# A minibinder against a fimbrial protein

The binder covered a patch of strands and adjoining loops on a fimbrial protein. This surface was largely polar, with many threonines and asparagines, a few charged side chains and a pair of isoleucines.

Target sequence: MPRKFSMNLSIATFLGLLWVTSAAHAVDECKWESTPGPMLFNHNLPAAAWVARDAPVGSKIASWGTQIMTGTDGARLICDSDGIRTLTANVTTPLPLAPGTFPPVDGHNVDGKVLQTSIPGVGLYVKFGSFLNGTANNHFKAVDGIGALPFLAEQNERMTPNNLTTNIQRLQYIALIKTGTIPPGPQSFSQEVARATMSDVGDALRLAINGQVMQAQCTLKADAVSANPVQLGRHDIAAFTGEHTTTNPVDFFITLSDCEDDPAGSVARAFMRLDGVDGSVPIDRDLGLFSLTTDSSASGIGIQVLRSDNTPLKLEQFLDMAAVTPGTMRFDLRARYYQTAPVVTAGEAKGALNFTIEYR

Starting binder, 75 residues: DKPPDPNDDDPDAMYVAYDEDGDRFVAFKDDDGRWVFVDDKGNQYRGVDKNPIYYDEDSDKYRIRKRKPLVRIDD

Predicted complex (target, then binder):
């Protein structure tokens, strides 16, 4: 069976119907000016960020407004548009989302956008500005109207008077956020946090951020309490003339050592909680009044702990004691016997408390 | 269709602007509202007054007023 050719070739006049159609609006494109990308940005956060050791999850550690990154490697991006083709940028991150939900930080809704850094307990929120999330008609705009990493951006407008020609990227807002327990000692991260994949050029930029986090706290040494035991003195039963009678208070102190906080201004306060041990239990939490130990033989009295101004140290709750100041701190305290019953019986009268310090 | 006014725009905005010699800069405001200009090599400059950029309809470009020279700045 012969295969028949329709000789449309003679009709086809392929003289090249050389429609040199002008290049179909190659105007709507991104390209490298000469040196190919990606643009490489490496941004150092300005100073170590200080956070109170026991700050709650969701607390701001530090934040920065506008940060400007400039390329020095010769790569320059050119994007042009007459509004016919939508150009795209997909701004991605290798960082995982931090688990949990987060309240607003500095008025930013950060929830769902806090990225876990390599520092356990430290998250990162990054909001982009120009050029990937700008307002000029030659910028890209975040599709979600926010531009918090990660996000999609588009350019679908006629650019005027200039195309986008840039070796700069702005970050509008950066925050470090507490996401959990942070390891002791100085902590640092150095991570690539963003990549942008853009129309026609593919891999367009990469951003690394470097930061440091310090915890504001003190050290408790074994000899932190000025005396152990605190001697309340010997007293005759006759000194106790009825309920609510007290002996003269005895001074003592607790030393916090090697305190550290932001030298530009403290970010932490020291809180103290007192709990009874060895059979000492609260008689009245609000009065700082607790019972004697189980191996005590006296009855009808307790022990009251006070601040140096004679105000009670409430039991079983964290009390705000002072701002953390660098170096050595002291809590100046007092203790006294307190008559709790109409009749007091002689004997050994001992009390025992445990104290816990938090930095908030 | 009207080009934005750099002096009445989003503080996050960036512009491409040309000096009288035709040298090209990326221009933006810092946190103090002062204009910073970045050349092709990444060098940063400052030094013009508060409104250094204007739109030139004849060239269809933003231009830099040449009343005072730009002053190079470090990081």
């Amino acid at each position: 069976m012969p295969r028949k050719f329709s000789m449309n070739l003679s009709i086809a006049t392929f003289l090249g119907l050389l429609w040199v159609t002008s290049a179909a609006h190659a105007v709507d494109e991104c390209k490298w000016e000469s040196t190919p990308g990606p643009m490489l940005f490496n941004h150092n956060l300005p100073a170590a960020a200080w956070v109170a050791r026991d700050a709650p999850v969701g607390s701001k550690i530090a934040s920065w407004g506008t940060q400007i990154m400039t390329g020095t490697d010769g790569a320059r991006l050119i994007c042009d548009s007459d509004g016919i083709r939508t150009l795209t940028a997909n701004v991605t991150t290798p960082l995982p989302l931090a688990p949990g939900t987060f309240p607003p930080v500095d008025g930013h809704n950060v929830d769902g956008k806090v990225l876990q850094t390599s520092i356990p307990g430290v998250g990162l929120y990054v909001k982009f500005g120009s050029f990937l999330n700008g307002t000029a008609n030659n910028h890209f705009k975040a599709v979600d109207g926010i531009g918090a990493l990660p996000f999609l951006a588009e350019q679908n407008e006629r650019m005027t008077p200039n195309n986008l020609t840039t070796n700069i990227q702005r970050l509008q807002y950066i925050a470090l956020i507490k996401t959990g327990t942070i390891p002791p000692g100085p902590q640092s991260f150095s991570q690539e946090v963003a990549r942008a994949t853009m129309s026609d050029v593919g891999d367009a930029l990469r951003l690394a951020i470097n930061g440091q986090v310090m915890q504001a706290q003190c050290t408790l040494k074994a000899d932190a309490v000025s005396a152990n035991p605190v001697q309340l003195g010997r007293h005759d039963i006759a000194a106790f003339t009825g309920e609510h009678t007290t002996t003269n208070p005895v001074d003592f102190f607790i030393t916090l050592s090697d305190c550290e906080d932001d030298p530009a201004g403290s970010v932490a306060r020291a809180f103290m909680r007192l709990d009874g041990v060895d059979g000492s239990v609260p008689i009245d939490r609000d009065l700082g009044l607790f019972s004697l130990t189980t191996d005590s033989s006296a009855s009808g009295i307790g022990i009251q702990v006070l601040r140096s101004d004679n105000t009670p140290l409430k039991l079983e709750q964290f009390l705000d004691m002072a701002a953390v100041t660098p170096g050595t701190m002291r809590f100046d305290l007092r203790a006294r016997y307190y008559q709790t019953a109409p009749v007091v019986t002689a004997g050994e009268a001992k009390g025992a408390l445990n104290f816990t310090i938090e930095y908030r | 269709d009207k080009p934005p006014d750099p002096n009445d725009d989003d503080p996050d905005a960036m512009y491409v602007a040309y000096d009288e010699d035709g040298d090209r800069f990326v221009a933006f405001k810092d946190d103090d509202g002062r204009w910073v200009f970045v050349d092709d090599k990444g060098n940063q400059y400052r030094g013009v007054d508060k409104n250094p950029i204007y739109y030139d309809e004849d060239s269809d470009k933003y231009r830099i007023r040449k009343r005072k020279p730009l002053v190079r700045i470090d990081d």

All structures and outcomes described here came from computation, and none was measured. Each variant was built on, and compared with, the best design so far, called the reference.

## The loops facing Thr66, Ser130 and Arg170 of the target

With leucine in place of Pro11 and asparagine in place of Asp31 in the binder, predicted affinity decreased. Pro11 had only grazed the target's Arg170, while Asp31 had hydrogen-bonded to the target's Thr66. The variant could not be placed reliably, leaving it unclear whether lost loop rigidity or lost charge was responsible. The starting design remained the reference.

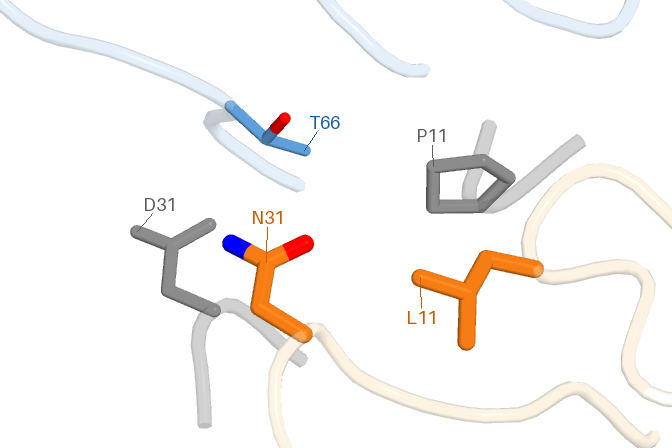
Leucine in place of Pro11 and asparagine in place of Asp31, with old side chains in gray, new ones in orange and the target's Thr66 in blue. Each close-up shows one of several predicted models, with close polar atoms joined by dashes; the text follows the consensus of the predictions, so the two can differ.

Tyrosine in place of Met14 improved the modelled interface. In this binder loop, methionine had rested against the target's Ser130, Ile168 and Arg170. Tyrosine lay against Ser130, His139, Thr166 and Ile168, hydrogen-bonded to the Ser130 backbone, and used its own backbone to bond with Asn138. Nearby, the binder's Asp10 and Asp12 gained contacts with the target's Thr135–Ala136 loop. A ring with a polar tip probably suited this partly polar site, and the variant became the reference.

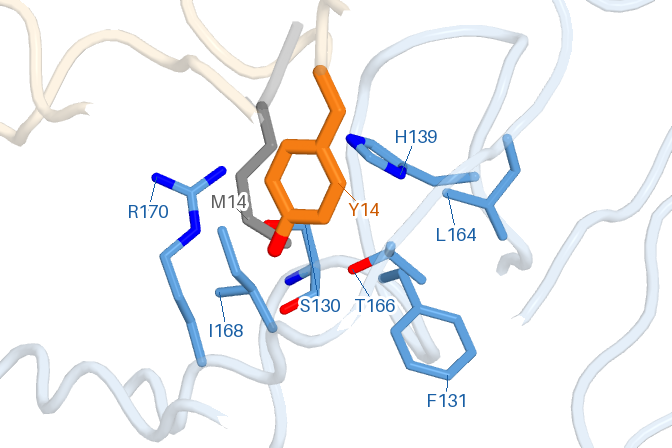
Tyrosine in place of Met14, with target residues including Ser130, His139, Thr166 and Ile168.

The binder was predicted to bind more weakly with serine in place of Asp12 and valine in place of Lys29. Asp12 had formed a salt bridge with the target's Arg170 and hydrogen bonds with Ser130, Thr135, Ala136 and His139; short, neutral serine only brushed that area. On the binder's second strand, valine lost the backbone hydrogen bond that Lys29 had made to Arg170. Either loss could have mattered, and both mutations were dropped.

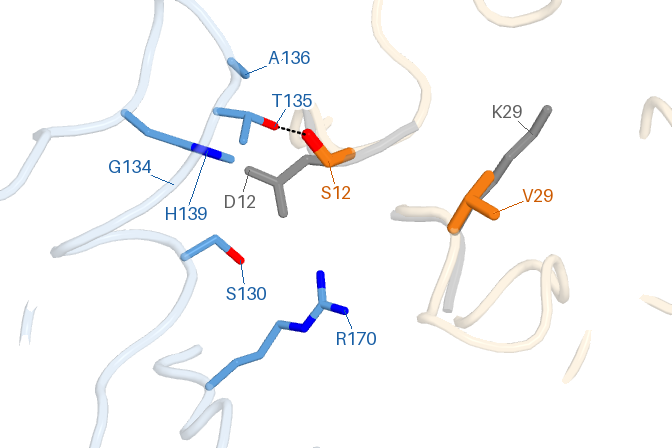
Serine in place of Asp12 and valine in place of Lys29, with the target's Ser130, Thr135, His139 and Arg170.

Serine in place of Asp10, together with glutamate in place of Asp12, lowered predicted affinity. The binder's Asp10 had hydrogen-bonded to the target's Thr135 and Ala136, whereas serine made only a glancing contact. Glutamate kept the negative charge but lost the salt bridge and hydrogen bonds, suggesting that its extra length fitted poorly. The reference was unchanged.

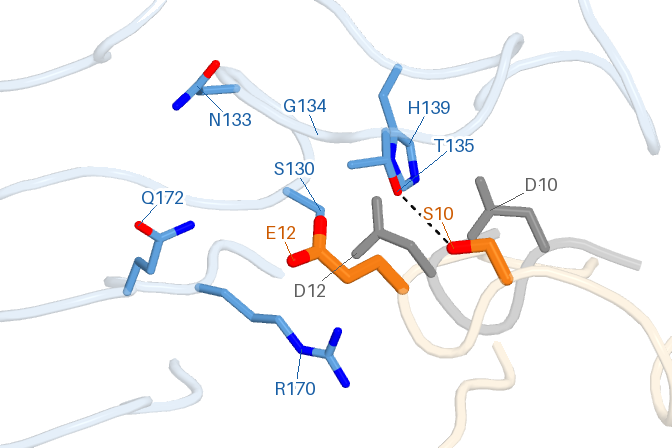
Serine in place of Asp10 and glutamate in place of Asp12, near the target's Ser130, Thr135 and Arg170.

Combining tyrosine in place of Asp12 with serine in place of Asp40 made the modelled interface deteriorate sharply. These loop aspartates had formed salt bridges with the target's Arg170 and Arg76, respectively. No dependable bound arrangement emerged, so the two mutations could not be judged separately, and neither was kept.

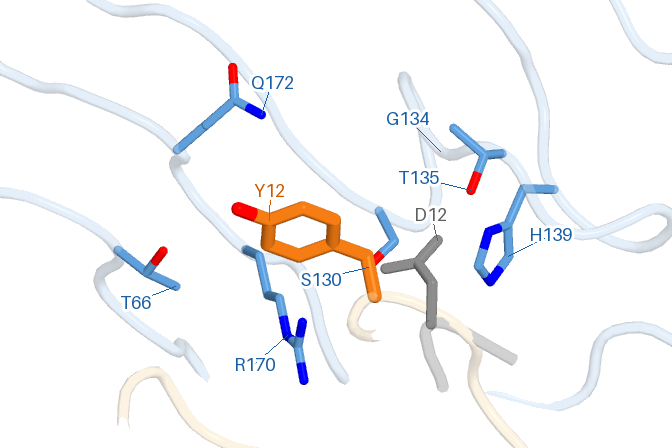
Tyrosine in place of Asp12, with the target's Ser130, Thr135, His139 and Arg170.

## The binder's strands and flanking loops

Tyrosine in place of Val38 caused a large decrease in predicted affinity. On the binder's third strand, valine had sat against the target's Thr70 and Ile168. The variant had no trustworthy placement, possibly because the ring needed more room than this spot offered. Valine stayed.

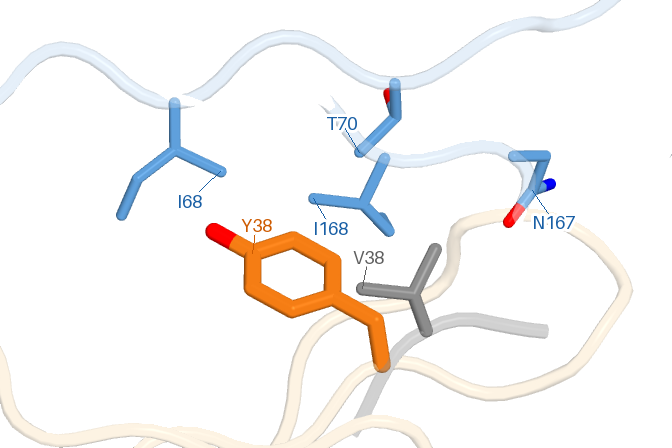
Tyrosine in place of Val38, beside the target's Ile68, Thr70, Asn167 and Ile168.

The modelled interface deteriorated with asparagine in place of both Asp9 and Asp12. Binder position 9 lost a marginal contact with the target's Pro161. Asn12 still hydrogen-bonded to the target's Arg170 but lacked the salt bridge and the rest of the network, and the binder's Tyr14 lost touch with Asn138 and His139. Aspartate's shape without its charge seemed insufficient, although the other mutation may have contributed. The variant was set aside.

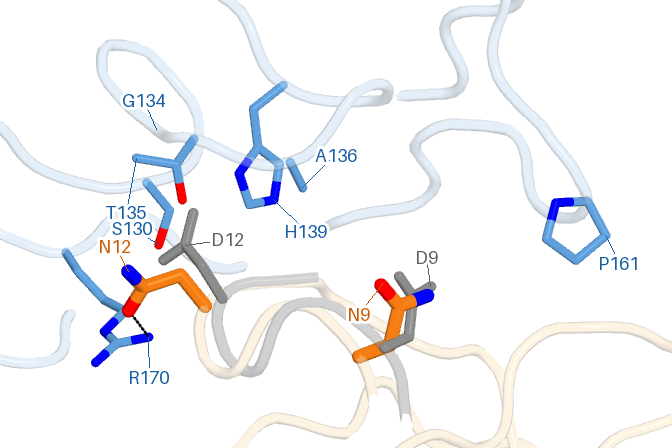
Asparagine in place of Asp9 and Asp12, with the target's Thr135, His139, Pro161 and Arg170.

Isoleucine in place of Lys41 left predicted affinity essentially unchanged. Both side chains in this binder loop merely skimmed the target's Gly71 and Thr72, so a hydrophobic residue apparently had little to bury against. The reference kept lysine.

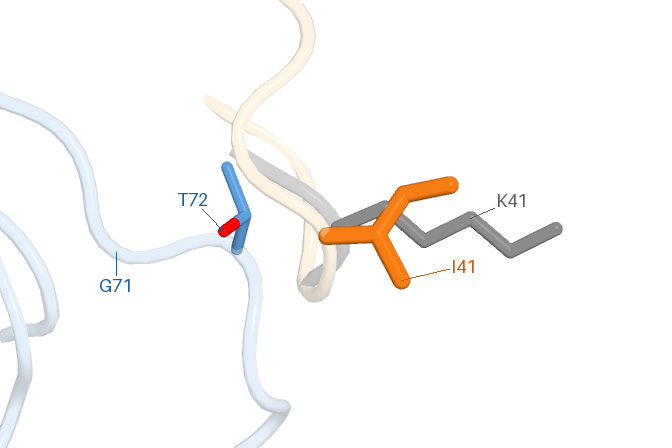
Isoleucine in place of Lys41, next to the target's Gly71 and Thr72.

With tryptophan in place of Phe28, the binder was predicted to bind far more weakly. Phenylalanine had reached from the second strand to the target's Ile68, Ile168 and Arg170. No reliable complex was obtained with tryptophan, perhaps because the larger ring crowded a close fit. The mutation was discarded.

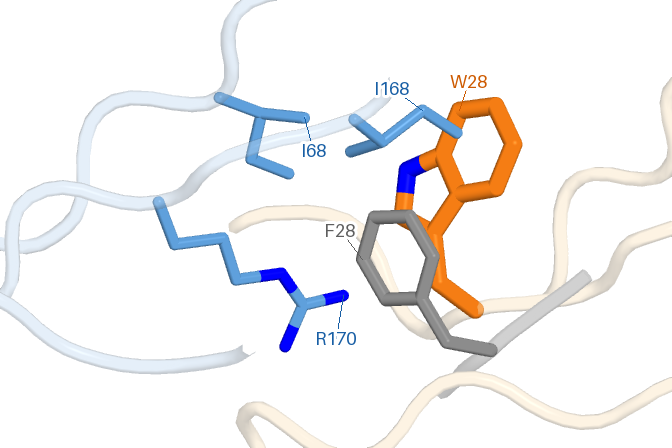
Tryptophan in place of Phe28, with the target's Ile68, Ile168 and Arg170.

Serine in place of Asp12, this time alone, greatly decreased predicted affinity. The binder had no well-defined position on the target, which supported the importance of the aspartate's salt bridge and hydrogen bonds. The contacts did not explain why the decline had been milder alongside valine at position 29. Asp12 was retained.

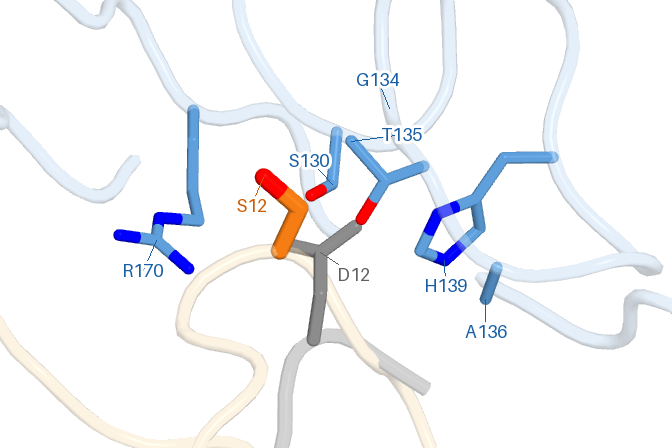
Serine in place of Asp12, among the target's Ser130, Thr135, Ala136, His139 and Arg170.

## The target's Arg76 region and the interface rim

Lysine in place of Arg24, paired with isoleucine in place of Asp40, greatly improved the modelled interface. On the binder's second strand, Arg24 had formed a salt bridge with the target's Glu33 but brought its positive charge close to Arg76. Lysine kept the bridge, avoided that close approach and added a backbone hydrogen bond to Arg76.

Isoleucine exchanged Asp40's salt bridge for packing against the target's Gly74 and Arg76, and the binder's Val26 gained contact with Thr165. Reduced repulsion and added packing were both plausible causes, but neither mutation was tested alone. This variant became the reference.

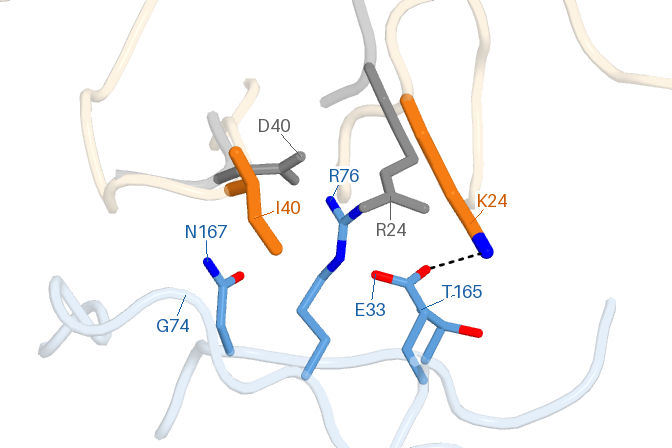
Lysine in place of Arg24 and isoleucine in place of Asp40, with the target's Glu33, Gly74 and Arg76.

Predicted affinity held about level with asparagine in place of Pro3 and aspartate in place of Lys41. Binder position 3 had no persistent target contact before or after, and position 41 stayed at the fringe of the target's Gly71 and Thr72 despite the charge reversal. The binder's Asp12 and Tyr14 lost hydrogen bonds to Ala136 and Asn162, respectively, at little apparent cost. Neither mutation was carried forward.

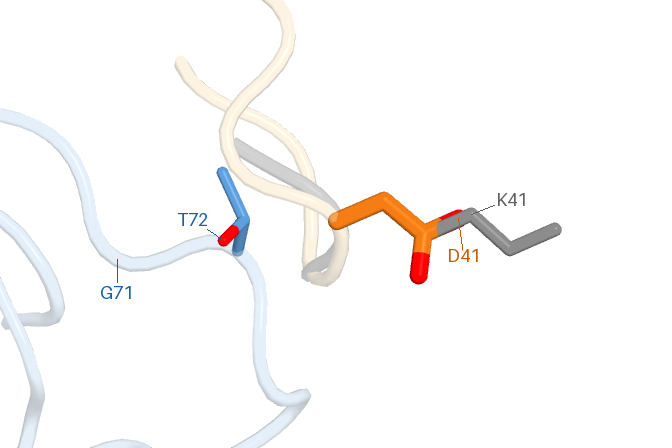
Aspartate in place of Lys41, beside the target's Gly71 and Thr72.

Arginine in place of Asp39 produced a steep decrease in predicted affinity. This third-strand position kept its backbone hydrogen bond to the target's Asn167. However, the binder's Lys24 lost its backbone bond to Arg76, and the same bonds to Ala136 and Asn162 disappeared as in the preceding variant. The effect was probably indirect, and the contacts did not fully account for its size. The reference stood.

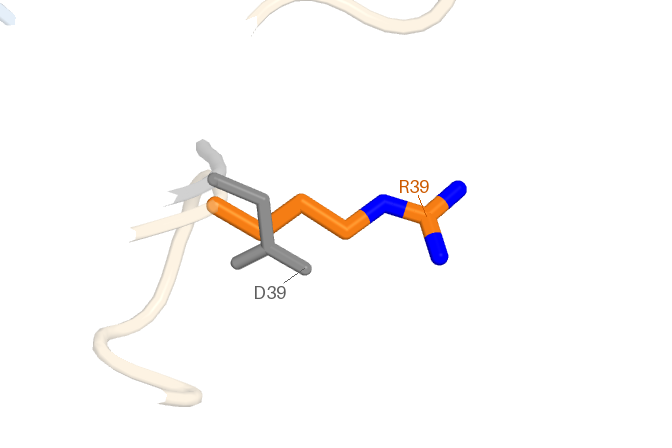
Arginine in place of Asp39, with no target residue near enough to be drawn.

Threonine in place of Asp9 and histidine in place of Asp12 gave a binder predicted to bind more weakly. Threonine lost the faint contact with the target's Pro161. Histidine hydrogen-bonded to the target's Arg170 but reproduced neither the salt bridge nor the wider network, and the binder's Tyr14 lost contact with His139. The pattern resembled that of the asparagine pair, and these mutations were also dropped.

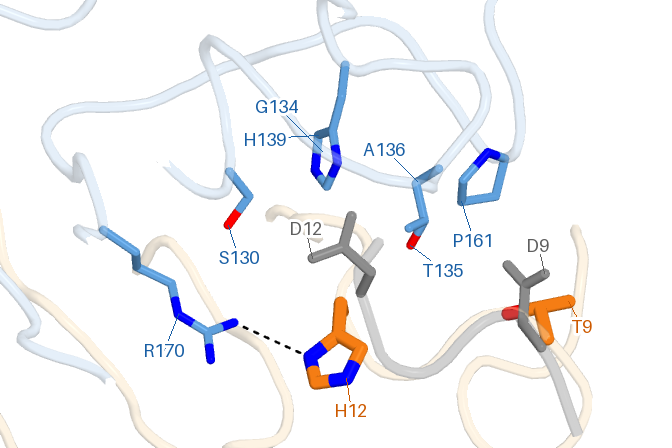
Threonine in place of Asp9 and histidine in place of Asp12, with the target's Thr135, His139, Pro161 and Arg170.

## The complete interface

The best design carried tyrosine in place of Met14, lysine in place of Arg24 and isoleucine in place of Asp40. It was predicted to bind far more tightly than the starting design, and its interface was modelled with confidence.

Final binder: DKPPDPNDDDPDAYYVAYDEDGDKFVAFKDDDGRWVFVDIKGNQYRGVDKNPIYYDEDSDKYRIRKRKPLVRIDD

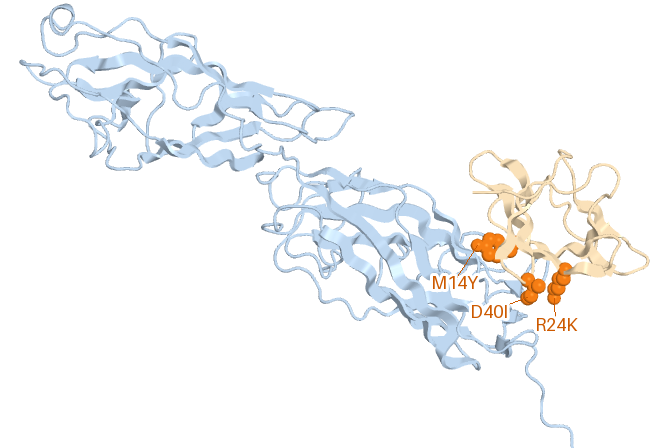
The final complex, with the target in pale blue, the binder in pale orange and side chains that differ from the start as orange spheres.

The predictions favored aspartate at binder position 12, engaging the target's Arg170 and the polar groups around Ser130 and Thr135, and tyrosine at 14, combining ring packing with a hydrogen bond. Over the target's Ile168, they favored the existing hydrophobic residues Phe28 and Val38, with Val26 alongside. Near the target's Glu33 and Arg76, they favored lysine at 24 together with isoleucine at 40. Binder position 41 tolerated quite different side chains.

The models argued against replacing Asp12, putting bulkier rings at 28 or 38, and placing arginine at 39. More tentatively, since these were only changed in pairs, they favored leaving the binder's Asp9, Asp10, Pro11, Lys29 and Asp31 alone.